The target was the UPF0311 protein SAMN02982922_5058 from Pseudomonadota, possibly a single domain of it, with the sequence: MKAPELEFAMQVTLRLKRPRLEVPDLPVGGSRLGVAVESGHFEGPNIRGEVIPGGGEWPHVRTDGVFCFDARYHMREEDGTLIYLQNRGYRHASPEVMERLYALRPGDLVDPSEYYFRCTPTFETAPGKHDWLSRHVFIGMGERMEEGNRITYYKVL

The starting design was a minibinder of 67 residues: MTVREVLREYDDPARPFNSYEQVRKLLEALRRDPGNPFAGMTESELAKALTYMSPDERRAFLRALAQ

Here is the predicted structure of the unmutated complex.
């Protein structure tokens, strides 16, 4: 069996609201972070629109330093269709790169090849033009910036 | 690549934007076009401008760069 092909679906850019909250020293180890999604937008060949404020990212940072990404937010397509997203994944790199990602300032870029940022989103939407979102498996590739994240989603064919 | 050639890549909604790669391509194109009003922009300034603009804002900005 060959590896599945991937088809570009959309790219989502999120602006996050500071400050980031932290619940430290969890009994299971590590910490839980929380940060609100302030705004965002998305675009792909068959879909475009805006991210609705009020969602968030609640990552778990494990004791081995792995950033277990966990985000939930709503998106509104230009045609008015509401889409619920839940996105989970992992971000990790060498301690040096992780420190640079922690210390980002506006306009700083870190080469995405220096870190692992991959995720598996799920989408929910009503039957209609965009229900292909709830009928496929997706993977995401993330780019971390100071003001938020950009995630590129691919449909698994 | 020229600024106009980089812009054709940005104008295609079927292609994902890669902030790191495309900021570098645009910087290189601007270095070859000293008459461009934006030729003096730093990597950081371009990154801020391109990374968080909406798709429509980004297209408008890039068209201005090409003029």
């Amino acid at each position: 069996m060959k590896a599945p092909e991937l088809e570009f679906a959309m790219q989502v850019t999120l602006r996050l609201k500071r400050p980031r909250l932290e619940v430290p020293d969890l009994p299971v180890g590590g910490s839980r972070l929380g940060v609100a999604v302030e705004s965002g937008h998305f675009e792909g060949p068959n879909i475009r629109g805006e991210v609705i404020p009020g969602g968030g990212e609640w990552p778990h940072v494990r004791t081995d330093g792995v950033f277990c990404f966990d985000a939930r937010y709503h998106m509104r397509e230009e045609d008015g269709t509401l889409i619920y997203l839940q996105n989970r994944g992992y971000r990790h790199a060498s301690p040096e790169v992780m420190e640079r990602l922690y210390a980002l300032r506006p306009g700083d870029l870190v080469d995405p090849s220096e870190y692992y940022f991959r995720c598996t989103p799920t989408f929910e939407t009503a039957p209609g033009k965009h229900d292909w979102l709830s009928r496929h498996v997706f993977i995401g590739m993330g780019e971390r910036m100071e003001e938020g994240n950009r995630i590129t989603y691919y449909k698994v064919l | 690549m020229t600024v106009r050639e980089v812009l054709r890549e940005y104008d295609d909604p079927a292609r994902p934007f890669n902030s790191y790669e495309q900021v570098r391509k645009l910087l290189e194109a601007l270095r070859r076009d000293p008459g461009n009003p934006f030729a003096g922009m730093t990597e950081s300034e371009l990154a801020k401008a391109l990374t968080y603009m909406s798709p429509d804002e980004r297209r408008a900005f890039l068209r201005a760069l090409a003029q």

The site spanned several target strands, where nonpolar Phe8 and Met145 lay among polar and charged residues such as Gln11, His41, Glu43, Arg48, Glu143 and Arg150. It extended to the loop at Glu147 and to the stretch from Pro106 to Pro112. The binder met this surface with its second, third and fourth helices and two loops. All structures and effects on binding described here were computed estimates, and none was measured. Each trial altered the best design so far, called the parent.

The first trial put phenylalanine in place of binder Tyr20, tryptophan in place of Val23 and serine in place of Met53. Tyr20 had rested against target Leu109, Asp111 and Pro112, Val23 had touched Leu109, and the Met53 backbone had hydrogen-bonded to target His41. The variant was a far poorer predicted binder and could not be placed reliably. Tryptophan may have crowded Leu109, although the three replacements could not be separated.

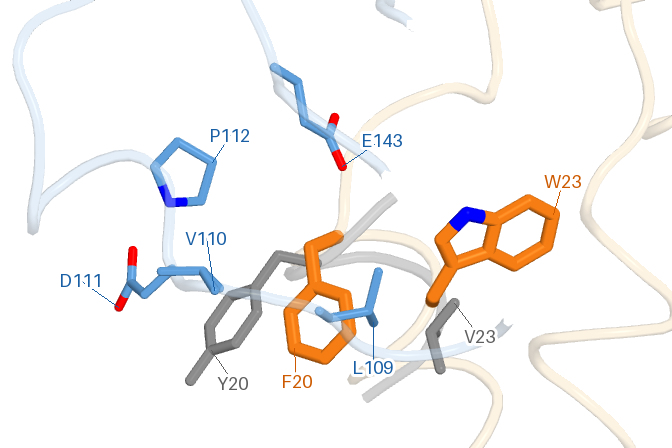
Phenylalanine in place of Tyr20 and tryptophan in place of Val23, overlaid on the parent's pose near target Leu109 and Pro112, with old side chains gray, new ones orange and target residues blue. The close-ups each come from a single predicted structure, whose polar contacts are dashed; the description keeps to bonds found in a majority of the models.

The second trial put asparagine in place of Ser54, a binder loop residue lying against target His41. The modelled interaction became much stronger, and this variant became the parent. Asparagine kept the His41 contact, while binder Pro16 and Phe17 settled against target Gln11 and binder Asn18 reached Pro112. These distant gains suggested a shift in seating, but the local contacts did not explain so large an effect.

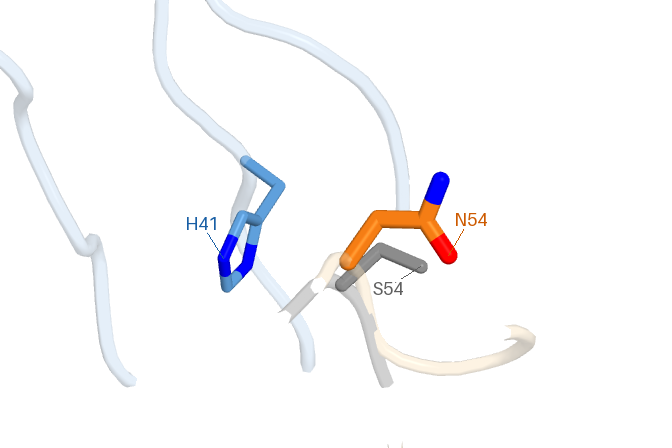
Asparagine in place of Ser54, beside target His41.

The third trial combined threonine in place of binder Ser44, serine in place of Lys48 and glutamine in place of Pro55. Ser44 had grazed target Pro106 and Gly107, Lys48 had leaned on both, and Pro55 had sat against target His41 and Glu43. The variant underperformed in silico. Gln55 hydrogen-bonded to target Glu43 and Arg48, but Ser48 made only glancing contact, and the binder's packing against Gln11 loosened. The new polar bonds perhaps failed to repay the lost packing.

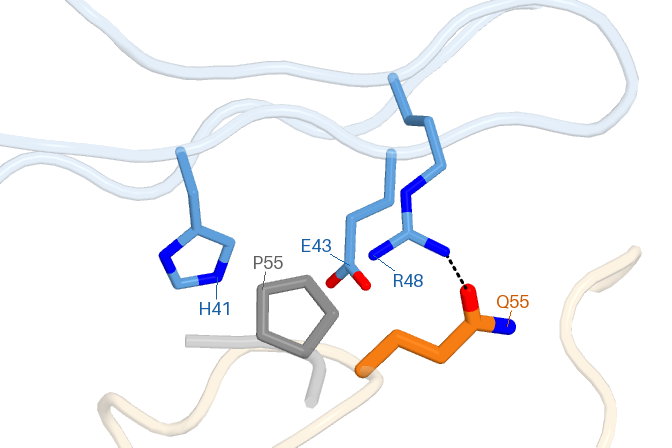
Glutamine in place of Pro55, with target His41, Glu43 and Arg48.

The fourth trial placed tryptophan at binder position 19 in the second helix, where serine had hydrogen-bonded to target Arg150 and, through its backbone, to Glu143. The replacement was predicted to be harmful. Tryptophan kept the backbone bond and lay against Glu143, Met145 and Arg150, but the Arg150 hydrogen bond disappeared and binder Asn18 left Pro112. The large ring may have displaced the neighboring loop.

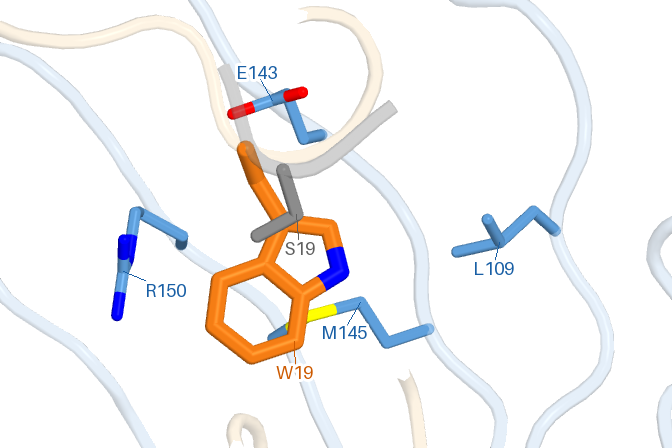
Tryptophan in place of Ser19, among target Leu109, Glu143, Met145 and Arg150.

The fifth trial introduced leucine in place of binder Gln22, a second-helix residue with no lasting target contact. This gave a better predicted binder, which became the parent. Leucine also stayed clear of the target, while binder Asn18 gained contact with Glu143 and Pro16 lost contact with Gln11. Any benefit was presumably indirect, since leucine suits a helix and might have firmed up the binder's own packing.

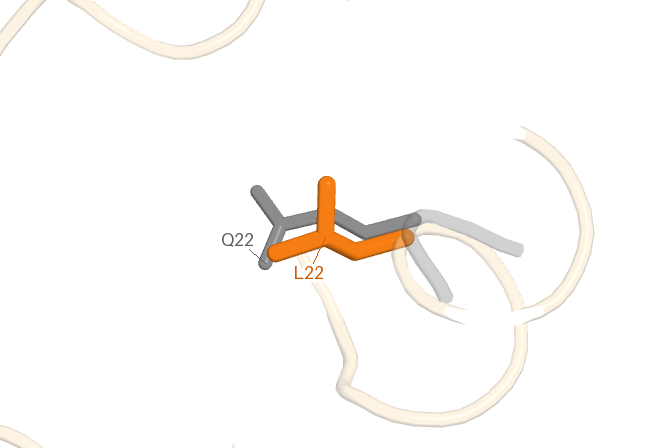
Leucine in place of Gln22, with no target residue near enough to be drawn.

The sixth trial used isoleucine in place of binder Tyr20, leucine in place of Ser44 and methionine in place of Asn54. Tyr20 had covered target Leu109 through Pro112 and made a backbone hydrogen bond to Glu143, Ser44 had skimmed Pro106 and Gly107, and Asn54 had touched His41. The modelled interaction weakened greatly. Leu44 met Gly107 and Met54 reached target Glu50, but Ile20 retained only Asp111 and Pro112, and binder Asn18 lost its contacts. Removal of the broad aromatic ring was a plausible, unisolated cause.

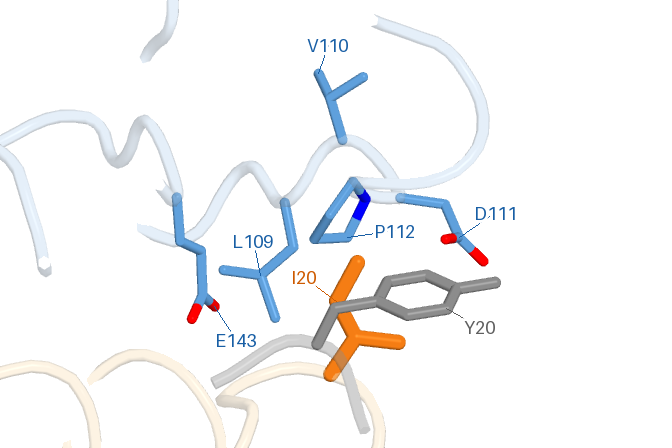
Isoleucine in place of Tyr20, with target Leu109 through Pro112 and Glu143.

The seventh trial brought together tryptophan in place of binder Phe17, leucine in place of Tyr52 and serine in place of Met53. Phe17 had contacted target Gln11 and Arg150. Tyr52 had lain against target Arg15, Met145 and Glu147 and hydrogen-bonded to the backbone of Glu147 and Gly148, while the backbones of Tyr52 and Met53 bonded to His41. The variant severely underperformed in silico, with no dependable binding arrangement. Leucine offered neither the ring nor the hydroxyl of tyrosine, though the other replacements may also have mattered.

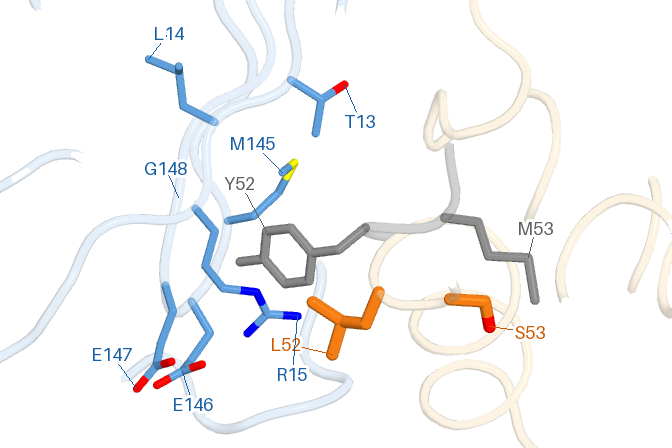
Leucine in place of Tyr52 and serine in place of Met53, overlaid on the parent's pose near target Arg15, Met145 and Glu147.

The eighth trial tested lysine in place of binder Arg15, aspartate in place of Ser44 and leucine in place of Ala47. Arg15 had brushed target Phe8, Ser44 had brushed Pro106 and Gly107, and Ala47 had fitted against Gly107 and Leu109. The combination was predicted to be very harmful. Lys15 and Asp44 remained peripheral, Leu47 kept only Leu109, and binder Phe17 and Asn18 lost contacts. A larger residue at position 47 may have held the helix away from the target loop.

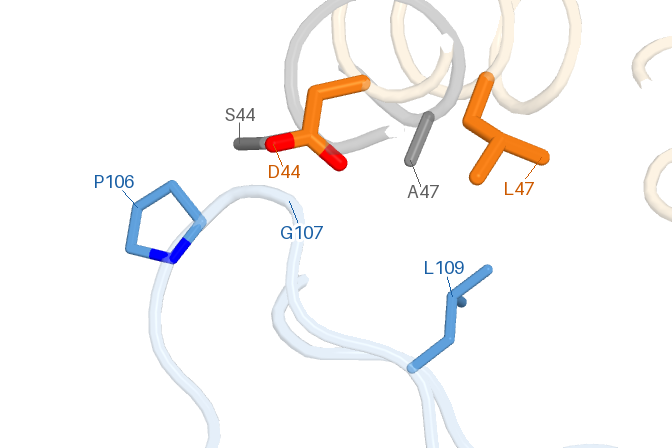
Leucine in place of Ala47 and aspartate in place of Ser44, facing target Pro106, Gly107 and Leu109.

The ninth trial made one replacement, asparagine in place of binder Arg15, the loop residue that only just reached target Phe8. It was predicted to be harmless, and the parent was retained. Asparagine made the same faint contact, suggesting that neither length nor positive charge mattered much here.

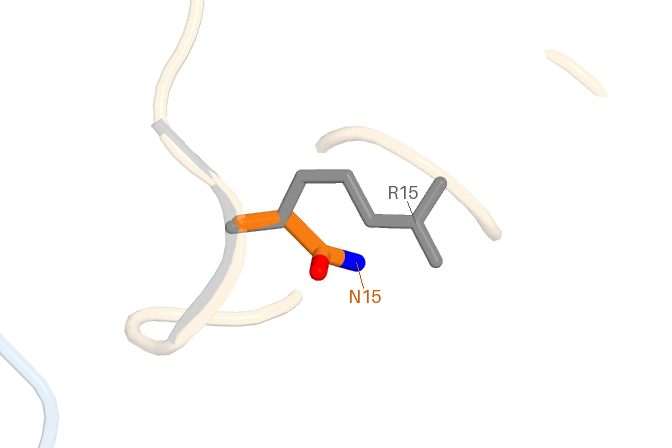
Asparagine in place of Arg15, with no target residue close enough to appear.

The tenth trial put glutamate in place of binder Tyr52, which had lain against target Arg15, Met145 and Glu147 and hydrogen-bonded to the adjoining loop backbone. The result was a much poorer predicted binder whose position on the target was uncertain. This single replacement showed the sensitivity of position 52. Glutamate probably sacrificed the ring's packing and the hydroxyl's reach while bringing negative charge toward target Glu146 and Glu147.

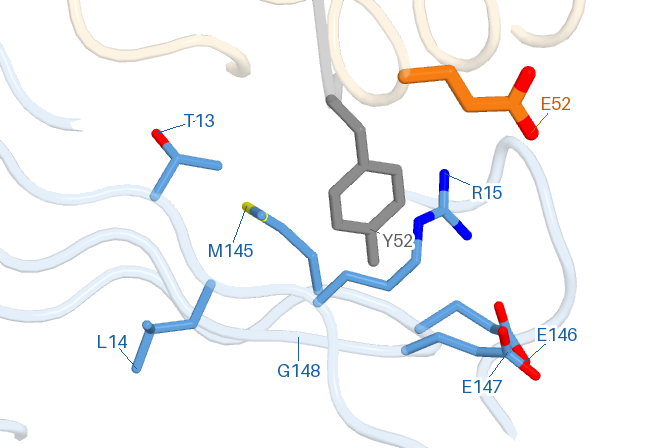
Glutamate in place of Tyr52, overlaid on the parent's pose near target Arg15 and Met145 through Gly148.

The eleventh trial restored serine in place of binder Asn54, beside target His41. The modelled interaction was essentially unchanged, and the parent kept its asparagine. Serine touched His41 as before. The large advantage of asparagine in the second trial thus did not recur with Leu22 present, a difference the contacts left unexplained.

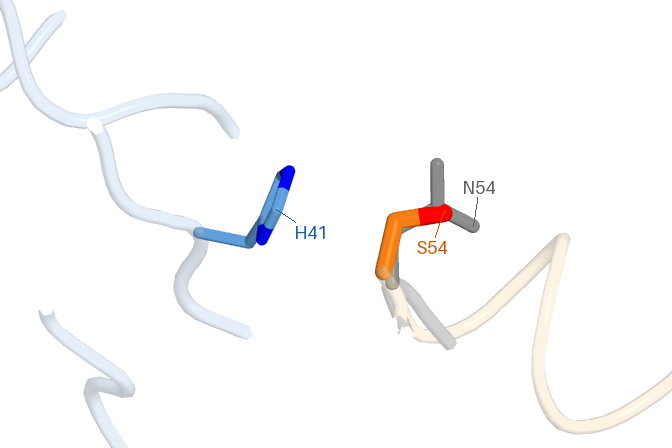
Serine in place of Asn54, next to target His41.

The twelfth trial examined leucine in place of binder Ser19, the hydrogen-bonding partner of target Glu143 and Arg150. It performed about as well as the parent in silico and was not adopted. Leucine kept the backbone bond to Glu143 and exchanged the Arg150 bond for contact with Leu109, while contacts of binder residues 16 to 18 shifted. Nonpolar packing apparently offset the lost bond, which suggested that tryptophan's earlier difficulty had been its bulk.

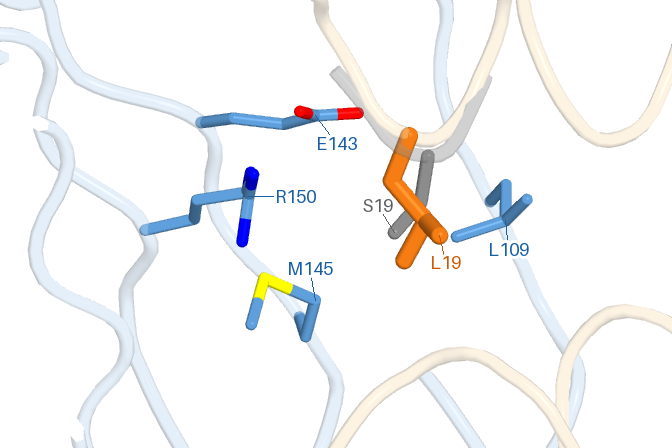
Leucine in place of Ser19, with target Leu109, Glu143, Met145 and Arg150.

The thirteenth trial joined valine in place of binder Phe17, methionine in place of Lys48 and phenylalanine in place of Tyr52. The original residues had engaged target Gln11 and Arg150, Pro106 and Gly107, and the region around Met145 and Glu147, respectively. The modelled interaction became far weaker, and no trustworthy complex emerged. Phenylalanine lacked the hydroxyl for bonding to the target backbone, but the smaller residue at position 17 or the change at 48 could also have been responsible.

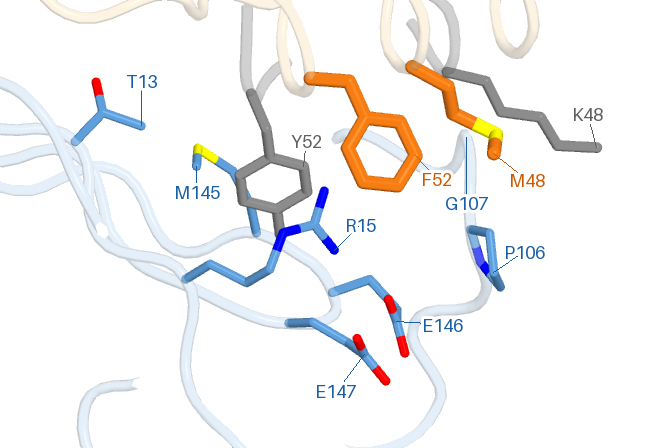
Phenylalanine in place of Tyr52 and methionine in place of Lys48, overlaid on the parent's pose near target Pro106, Gly107, Met145 and Glu147.

The fourteenth trial put arginine in place of binder Lys48, which had leaned from the third helix onto target Pro106 and Gly107. Predicted binding hardly changed, so lysine stayed. Arginine held Pro106 but not Gly107, and either long, basic side chain seemed adequate.

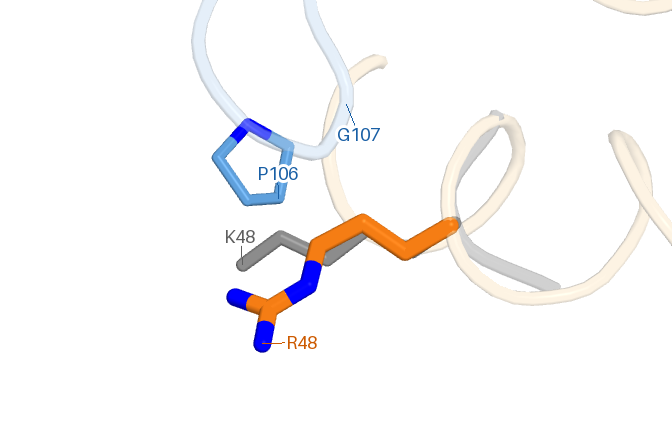
Arginine in place of Lys48, beside target Pro106 and Gly107.

The fifteenth trial set tryptophan in place of binder Pro16, lysine in place of Ser19 and isoleucine in place of Asp56. Pro16 had nestled against target Phe8 and Thr152, Ser19 had bonded to Glu143 and Arg150, and Asp56 had formed a salt bridge with target Arg48. The variant fell far below the parent in silico and could not be positioned with any certainty. Crowding near Phe8, repulsion from Arg150 and loss of the salt bridge were all possible causes.

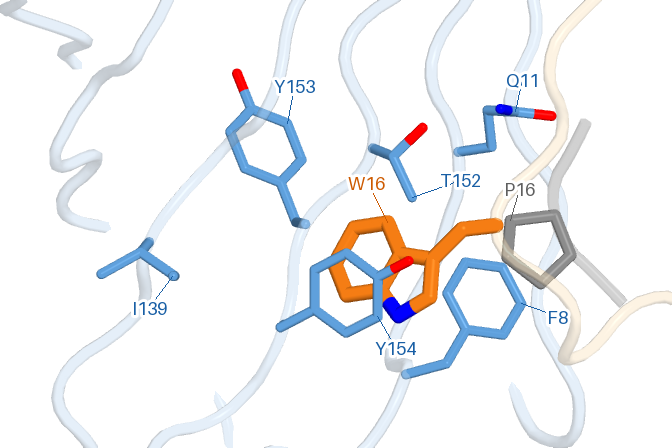
Tryptophan in place of Pro16, overlaid on the parent's pose near target Phe8, Gln11 and Thr152.

The sixteenth trial tried leucine in place of binder Val23, which had touched target Leu109 from the second helix. The variant was a poorer predicted binder. Leucine still met Leu109, and binder Ser19 now did so too. With no contact lost, the cause was unclear, although a longer side chain may have fitted less comfortably.

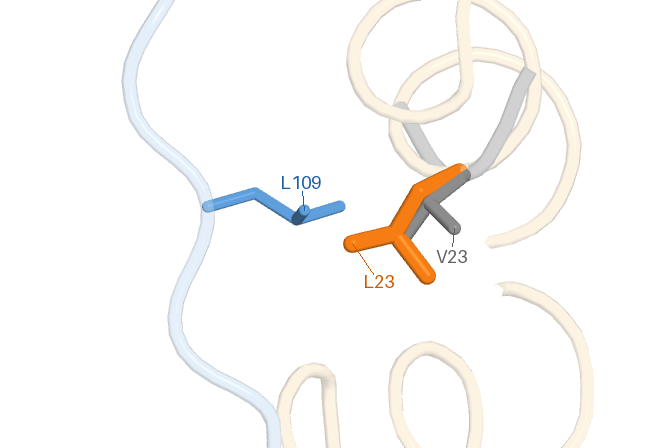
Leucine in place of Val23, against target Leu109.

The seventeenth trial combined leucine in place of binder Ser19, glutamine in place of binder Glu43 and alanine in place of Met53. Ser19 had bonded to target Glu143 and Arg150, binder Glu43 had made no stable contact, and the Met53 backbone had bonded to His41. The variant outperformed the parent in silico and succeeded it. Leu19 met Leu109, Gln43 hydrogen-bonded to the backbone of target Gly107, and Ala53 preserved the His41 bond, although binder Thr51 lost its backbone bond to Arg150. Because Leu19 alone had been neutral, the gain probably involved the other replacements. Glutamine's amide, which can donate a hydrogen bond where glutamate cannot, was one candidate.

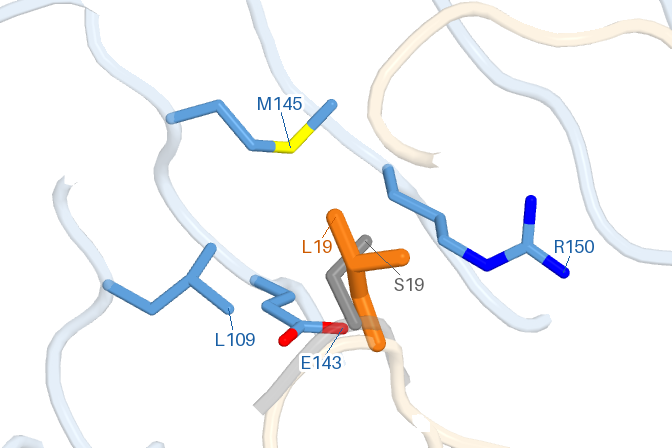
Leucine in place of Ser19, surrounded by target Leu109, Glu143, Met145 and Arg150.

The eighteenth trial put serine in place of binder Thr51, which had rested on target Met145 at the end of the third helix. The replacement was predicted to be harmless but brought no gain, and threonine was kept. Serine only grazed Thr13 and Met145, while binder Leu19 reached Met145 and Tyr52 added contacts with Leu14 and Gly148. These neighbors may have compensated for the missing methyl group.

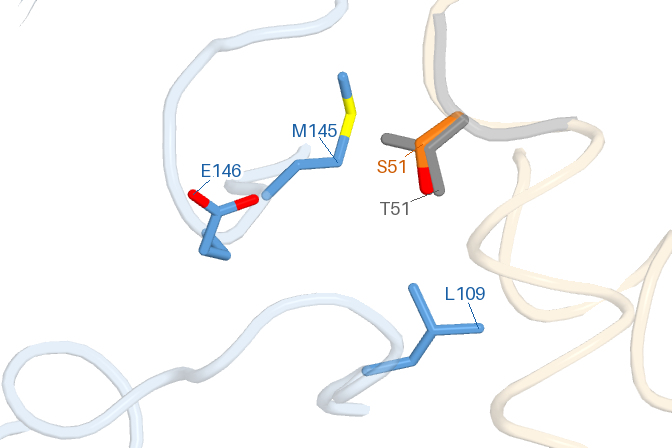
Serine in place of Thr51, near target Leu109, Met145 and Glu146.

The best design overall came from the seventeenth trial and carried Leu19, Leu22, Gln43, Ala53 and Asn54. It was a far better predicted binder than the starting design, with a confidently modelled interface, and its sequence was: MTVREVLREYDDPARPFNLYELVRKLLEALRRDPGNPFAGMTQSELAKALTYANPDERRAFLRALAQ

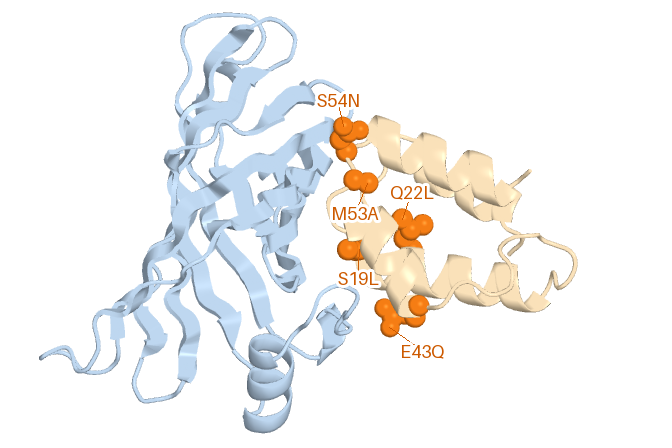
The final complex, with the target pale blue, the binder pale orange and the side chains that differ from the start shown as orange spheres.

Taken together, the predictions favored tyrosine at binder position 52, with its ring against target Arg15 and Met145 and its hydrogen bonds to the loop from Glu146 to Gly148. Every variant lacking it fared far worse, although only glutamate was tested alone. Around target Pro106 to Pro112, they favored Tyr20, compact Val23 and Ala47, and lysine or arginine at 48. Pro16 and Phe17 covered target Phe8, Gln11 and Arg150, while binder Asp56 paired with target Arg48, and Arg58 and Arg59 with target Glu43. Support for Pro16, Phe17, Tyr20, Ala47 and Asp56 came only from contacts and combined replacements, and the two arginines were never varied.

The predictions also favored leucine at 22, away from the target, and Gln43 and Ala53 together with Leu19. They accepted serine or leucine at 19, threonine or serine at 51, and arginine or asparagine at 15. Asparagine was the safer choice at 54, though its advantage depended on the parent. They argued against tryptophan at 19, a longer side chain at 23 and an acid at 52, and more tentatively against extra bulk at 16 or 47.